# Reshaping a minibinder's interface with Structural protein P5

The starting design is a 65-residue minibinder that rests its second and third helices, and the loop between them, against its target, Structural protein P5.

Target sequence: MTRPARGIRNNNPGNIDYNKANNWKGQLPHDPSIEPRFCRFESPAYGIRALMALLRTYQRKYGLKTVSGLIDRWAPTNENNTRAYINGVAKELGVSPTDVISLYDKATTIKLAKAIIRHENGSQPYDEATFEKAWGLL

Starting binder sequence: DKLLRRFTRKNVKLLKAEGKAKTVDEYVVLIMKKIEKAHPMNDDESHQVESKVLKFVRETLAELQ

Predicted structure:
């Protein structure tokens, strides 16, 4: 029997790092004895909301318009892992890694979030209603 | 909200006249850069402003069609 992935346990399936400068909607108080690195959220909808919101921030601040650009910013430090990650996400969206995508399109954003969650956690356990709720919280 | 709506509407019209933006995404990004330069915000604060800017960009572009 396996433990749920760290991001699933934290209701933070994008594995968003804790940053004392941020106060995400639905973020639980930082408690290093529970989780020293990543944010914890009160529900999955809030964690997914934060993921979606942060993607838009990355696009705006760093000019990242493509799956390749966004995932490279999101990826772990291992460069070989990043390429496979990018290709997997792009395949799930049905685009090339270099196609320009819109993070203000609901269907695209939800598909991207689902793909990121699957790659970050090894699974995507959330139902469509959870993504709809997250989108409405934006 | 009233001030943000007016600022956004003004900048959409300006950017359109100058040909500096074509898509909703481009308008939002350029307008948010101006706002963030004048008013530093954390990630969630800037996202909340962006959601309103997006709404106002869409409203203004629809009005201009």
């Amino acid at each position: 029997m396996t433990r749920p992935a760290r991001g699933i346990r934290n209701n933070n399936p994008g594995n968003i790092d804790y940053n004392k400068a941020n106060n995400w909607k639905g973020q639980l108080p930082h408690d290093p004895s529970i989780e020293p690195r990543f944010c914890r959220f009160e529900s999955p909808a809030y964690g997914i909301r934060a993921l979606m919101a942060l993607l838009r921030t990355y696009q705006r601040k760093y000019g990242l318009k493509t799956v390749s650009g966004l995932i490279d910013r999101w990826a772990p430090t291992n460069e070989n892992n990043t390429r496979a990650y990018i290709n997997g996400v792009a395949k799930e969206l049905g685009v090339s890694p270099t196609d320009v995508i819109s993070l203000y399109d609901k269907a695209t954003t939800i598909k991207l979030a689902k793909a990121i969650i699957r790659h970050e956690n090894g699974s995507q356990p959330y139902d469509e209603a959870t993504f709809e709720k997250a989108w409405g919280l934006l | 909200d009233k001030l943000l709506r007016r600022f956004t509407r003004k900048n959409v019209k300006l950017l359109k006249a100058e040909g500096k933006a074509k898509t909703v995404d481009e308008y939002v990004v350029l307008i948010m850069k101006k706002i963030e330069k004048a008013h530093p915000m954390n990630d969630d604060e800037s996202h909340q402003v962006e959601s309103k800017v997006l709404k106002f960009v869409r409203e203004t572009l629809a009005e201009l069609q």

Every structure and outcome here comes from a computer model of the interface, with nothing measured in a lab.

At one end of the interface, binder residues Asp25, Val28, Leu54 and Arg58 gather around the target's Tyr104. In the middle, the binder's Glu36 and Glu50 pair with target Arg60, while its Val29 and Met32 lie against the same arginine. At the other end, binder residues Asn42, Asp43 and Asp44 meet the target loop that carries Asn22 and Trp24.

Each step mutates the template, meaning the best design so far, and is judged against it.

## Around the target's Tyr104 and Arg60

Step 1 puts proline in place of the binder's Leu54, and the modelled interface deteriorates. The leucine, in helix 3, leans on target Tyr104, whereas the proline variant cannot be placed on the target with confidence. Proline lacks the backbone hydrogen that holds a helix together, so it may distort helix 3.

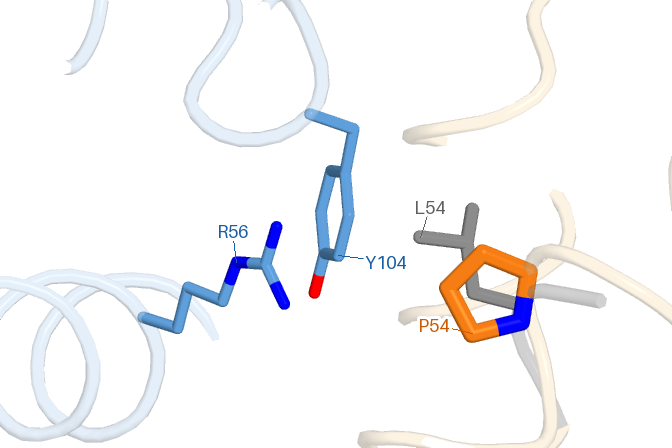
Proline in place of binder Leu54, near target Arg56 and Tyr104, with the old side chain gray, the new one orange and target residues blue. Throughout, dashed lines are the polar contacts of just the one model drawn; the discussion ignores those that don't recur across predictions.

Step 2 combines arginine in place of Glu36 with serine in place of Glu50, and scores below the template. These glutamates reach from helices 2 and 3 to form salt bridges with target Arg60. Without them, no reliable arrangement emerges. Lost charge pairing is a likely cause, though this step cannot apportion it between the mutations.

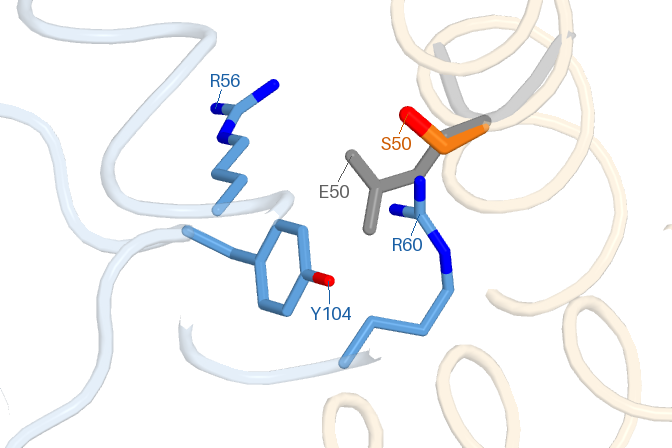
Serine in place of binder Glu50, overlaid on the template's pose, with target Arg56, Arg60 and Tyr104.

With leucine in place of Asp25 and aspartate in place of Ser51, step 3 also scores below the template. Asp25, in helix 2, hydrogen-bonds to target Ser102 and touches Tyr104, while Ser51, in helix 3, only grazes target Arg56 and Leu138. The variant's placement is uncertain. Leucine cannot make that side-chain hydrogen bond, but the new aspartate could also be responsible.

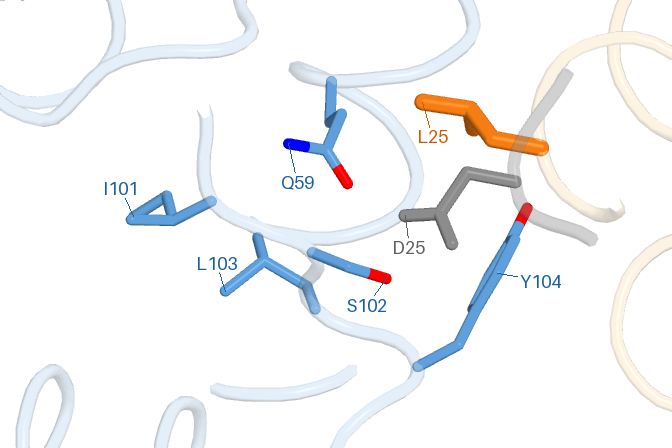
Leucine in place of binder Asp25, beside target Ser102, Leu103 and Tyr104.

Step 4 tries arginine in place of Glu36 alone, and the modelled interface deteriorates. A negative partner for target Arg60 becomes a positive neighbour, and the binder no longer settles convincingly. Repulsion from Arg60 and the adjacent Lys61 may add to the loss of the salt bridge.

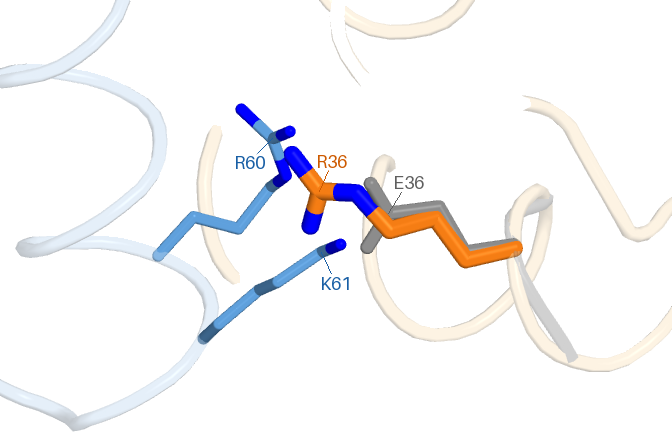
Arginine in place of binder Glu36, overlaid on the template's pose, with target Arg60 and Lys61.

In step 5, tryptophan in place of Lys33 scores below the template. This helix 2 lysine only brushes target Arg60, yet the variant has no dependable position on the target. So slight a contact does not explain the result.

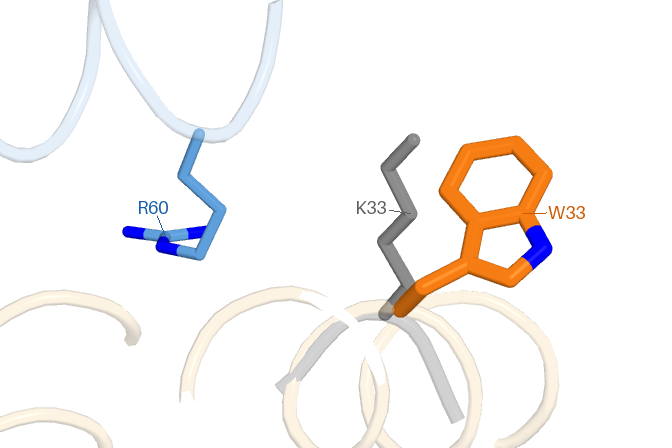
Tryptophan in place of binder Lys33, near target Arg60.

The modelled interface deteriorates in step 6, with arginine in place of Glu50. Besides pairing with target Arg60, the glutamate lies against Arg56 and hydrogen-bonds to Tyr104. The variant's placement is unresolved, plausibly because it brings a positive charge between the target's arginines.

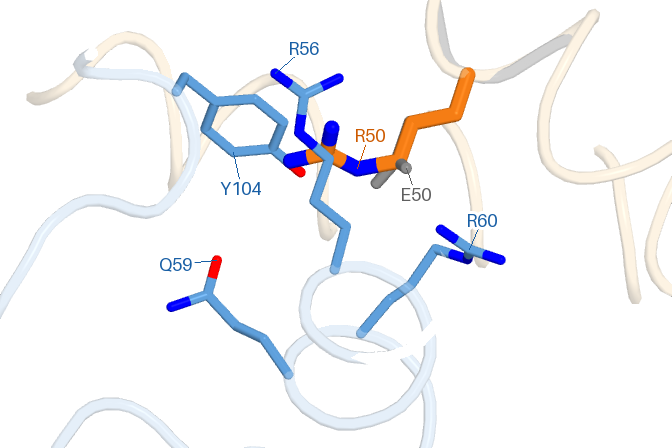
Arginine in place of binder Glu50, overlaid on the template's pose, with target Arg56, Arg60 and Tyr104.

Step 7 puts glutamate in place of Arg58 and scores about level with the template, which is kept. The arginine, late in helix 3, hydrogen-bonds to the backbone of target Tyr104, while the glutamate makes no lasting contact. That bond appears dispensable.

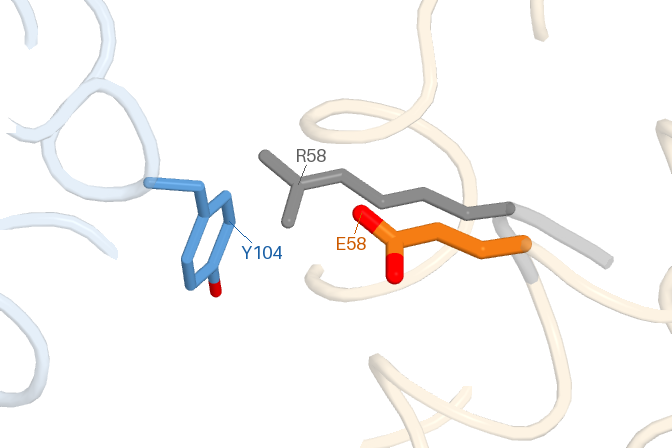
Glutamate in place of binder Arg58, near target Tyr104.

Methionine in place of Glu50, in step 8, scores below the template. Methionine could in principle still lie against target Arg56 and Tyr104, but it cannot form a salt bridge with Arg60, and no trustworthy fit appears. Since a neutral replacement also fares poorly, the carboxylate itself probably matters.

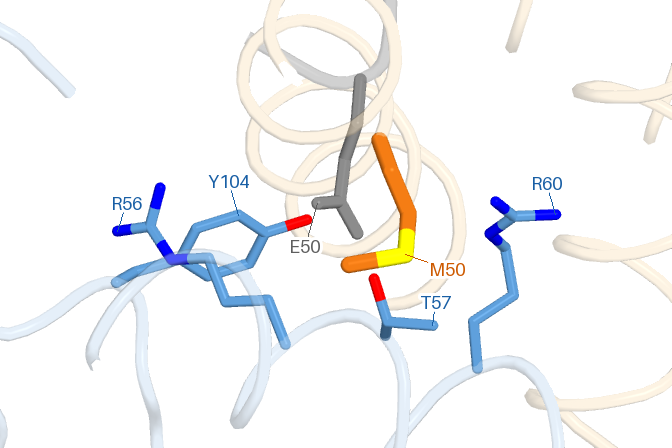
Methionine in place of binder Glu50, among target Arg56, Thr57, Arg60 and Tyr104.

## Along the binder's third helix

Step 9 introduces histidine in place of both Asp43 and Asp44, and the modelled interface deteriorates. At the start of helix 3, these aspartates touch target Trp24. Asp43 also bonds with target Asn22 and Lys61, and Asp44 pairs with target Arg49. The variant cannot be positioned reliably. Lost charge or the bulk of the rings, at either site, could account for this.

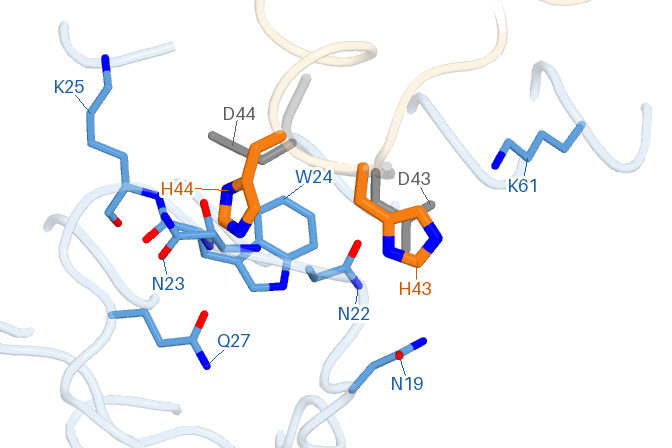
Histidines in place of binder Asp43 and Asp44, overlaid on the template's pose, with target Asn22, Trp24, Lys25 and Lys61.

With valine in place of the binder's Leu54, step 10 leaves the modelled interface about as it was, and the template stays. Valine keeps the contact with target Tyr104. Elsewhere, binder Asp25 gains a hydrogen bond to the backbone of target Leu103, while binder Asn42 and Asp43 lose some contact with target Asn22. A smaller side chain is tolerated, which suggests that proline's trouble lies in the backbone.

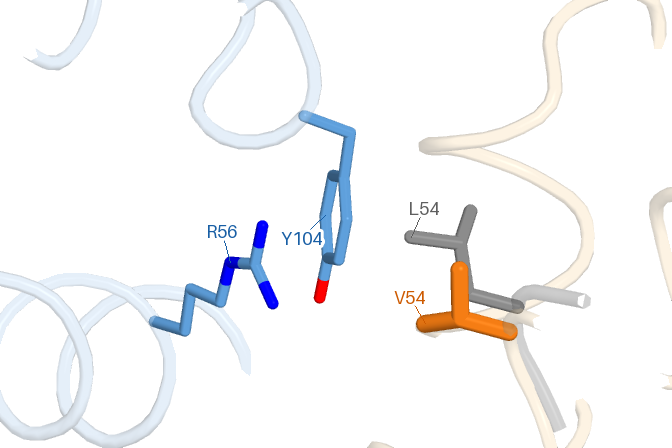
Valine in place of binder Leu54, near target Arg56 and Tyr104.

Step 11, with tyrosine in place of both His47 and Arg58, scores below the template. His47 nestles against target Ala53 and Leu138, and Arg58 bonds to the backbone of target Tyr104. The variant's position is in doubt. Since Arg58 has already proved replaceable by glutamate, crowding at position 47 is a reasonable suspect, but neither tyrosine is tested alone.

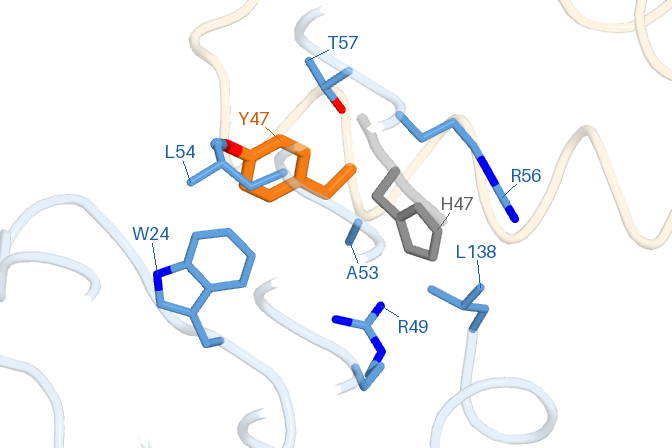
Tyrosine in place of binder His47, with target Trp24, Ala53, Thr57 and Leu138.

Step 12 pairs leucine in place of Asp25 with lysine in place of Glu50, and the modelled interface deteriorates. The side chains that bond to target Ser102 and Arg60 are gone, and no clear placement remains. This fits the other results at position 50, although the leucine may contribute.

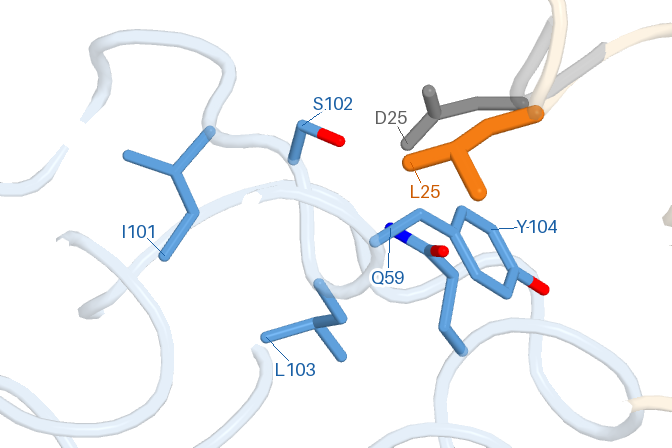
Leucine in place of binder Asp25, overlaid on the template's pose, with target Ser102, Leu103 and Tyr104.

In step 13, alanine in place of Ser46 scores much the same as the template and is not carried forward. The serine hydrogen-bonds to target Arg60, which alanine scarcely reaches, and binder Glu36 also stops lying closely against that arginine. The salt bridges to Arg60 probably matter more than these contacts.

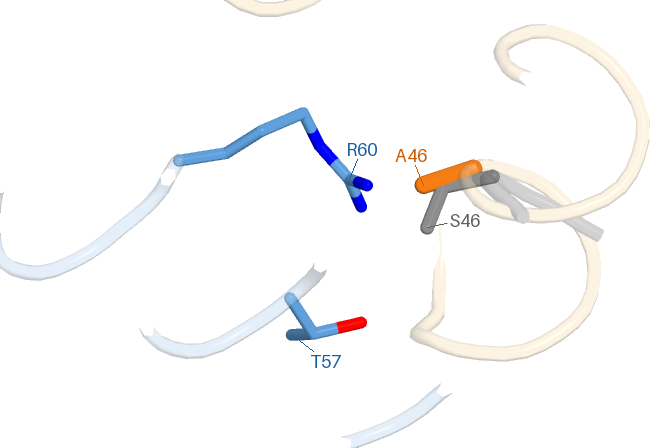
Alanine in place of binder Ser46, beside target Thr57 and Arg60.

Aspartate in place of His47 and tryptophan in place of Glu50 come together in step 14, which scores below the template. The side chains that meet target Ala53 and Arg60 both change, and the binder finds no convincing seat. Losing Glu50 may be enough, though a charge beside the nonpolar Ala53 could also be costly.

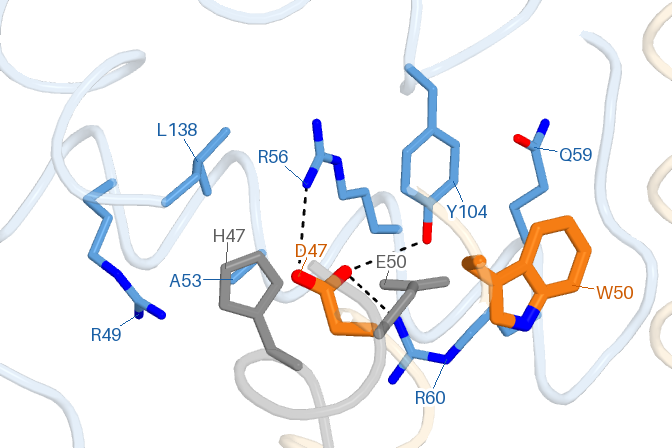
Aspartate in place of binder His47 and tryptophan in place of Glu50, with target Ala53, Arg56, Arg60 and Tyr104.

## Where the second helix faces target Arg60

Step 15 puts alanine in place of Val29, and the modelled interface improves, making this variant the template. Valine presses against target Arg60, whereas alanine only skims it. Binder Glu50 now lies against Arg60 instead of Arg56, and binder Asn42 settles against target Ala21. Binder Asp25 and Glu36 lose close packing with target Ser102 and Arg60, respectively. The smaller side chain may give Arg60 room to sit better among its acidic partners.

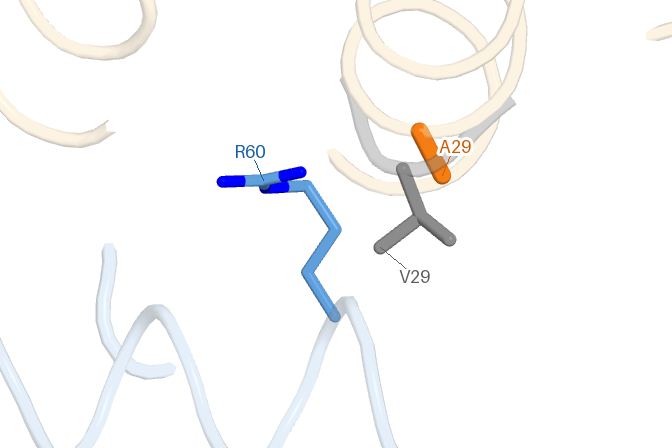
Alanine in place of binder Val29, next to target Arg60.

With leucine in place of Glu36, step 16 scores far below the new template. Here the glutamate forms salt bridges with target Arg60 and Lys61. Leucine can form neither, and the variant's placement is unreliable. Together with the arginine result, this suggests that position 36 needs its negative charge.

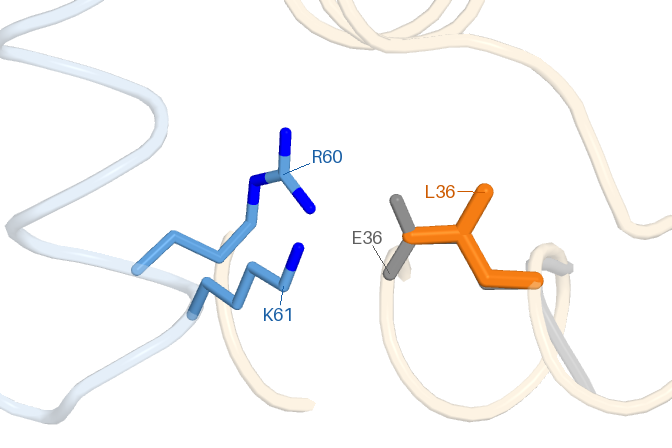
Leucine in place of binder Glu36, facing target Arg60 and Lys61.

## Around the target's Trp24

Step 17 puts glutamate in place of Asp44, and the modelled interface improves greatly, so the mutation joins Ala29 in the template. Like the aspartate it replaces, glutamate touches target Asn23 and Trp24 and pairs with Arg49. It also adds a hydrogen bond to the backbone of target Lys25. The extra methylene group probably supplies the reach for that bond while preserving the charge pair.

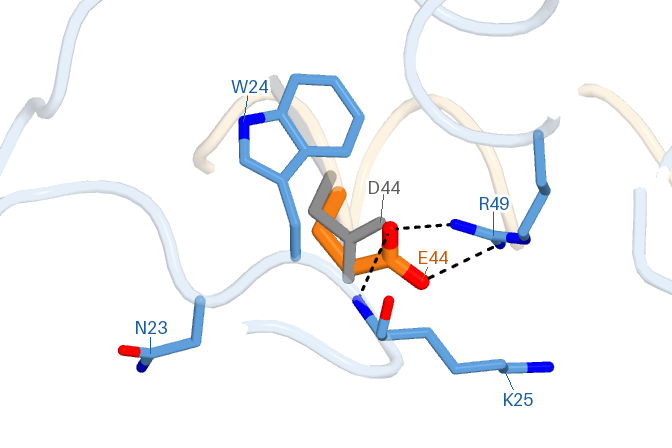
Glutamate in place of binder Asp44, with target Asn23, Trp24, Lys25 and Arg49.

Step 18 brings leucine in place of Asp43 and threonine in place of His47, and scores above the template, so both are kept. Leucine gives up aspartate's side-chain hydrogen bond to target Asn22, but retains the backbone bond and the packing against Asn22 and Trp24. Threonine stays against target Ala53 and loses Leu138. Elsewhere, binder Glu50 regains contact with target Arg56, and binder Ser46 loses its bond to Arg60. Leucine may suit the tryptophan ring, or compact threonine may fit more easily against the target's helix, but neither can be credited alone.

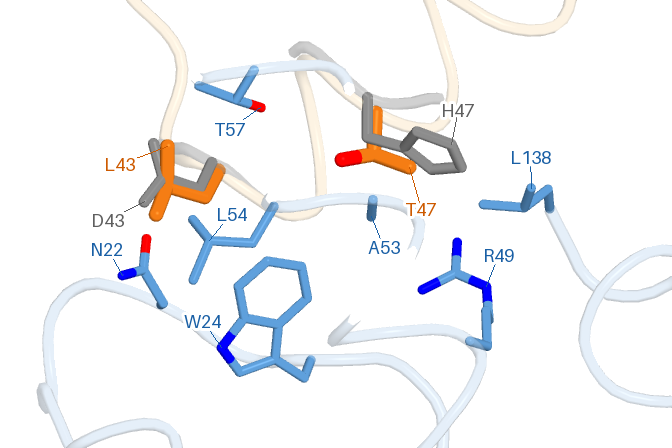
Leucine in place of binder Asp43 and threonine in place of His47, with target Asn22, Trp24, Ala53 and Leu138.

## The interface as a whole

The best design carries alanine in place of Val29, leucine in place of Asp43, glutamate in place of Asp44 and threonine in place of His47. It scores far above the starting design, and its interface is predicted with confidence.

Final binder sequence: DKLLRRFTRKNVKLLKAEGKAKTVDEYVALIMKKIEKAHPMNLEESTQVESKVLKFVRETLAELQ

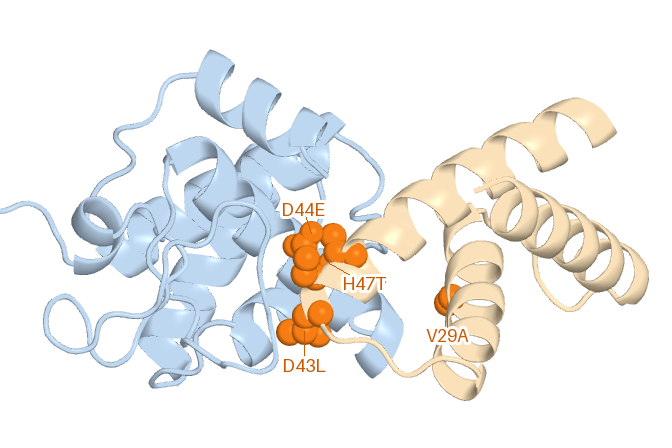
The whole final complex, with the target pale blue, the binder pale orange and the side chains that differ from the start as orange spheres.

The predictions favor acidic side chains facing this target's basic residues. Binder Glu36 pairs with target Arg60 and Lys61, and binder Glu50 links target Arg60 and Tyr104. At binder position 44, glutamate is strongly preferred to aspartate, reaching both target Arg49 and the backbone of Lys25.

Around these anchors, the predictions favor a small alanine at binder position 29, and leucine at 43 together with threonine at 47. Either leucine or valine serves at binder position 54, against target Tyr104. Binder Asp25 is worth keeping for its bond to target Ser102, although it is only ever changed alongside another residue. The hydrogen bonds from binder Ser46 and Arg58 each appear optional.

The predictions argue against removing or reversing the charge at binder positions 36 and 50, and against proline at 54 or tryptophan at 33. With less certainty about the individual residues, they also disfavor paired histidines at 43 and 44, and the combinations that put tyrosine or aspartate at 47.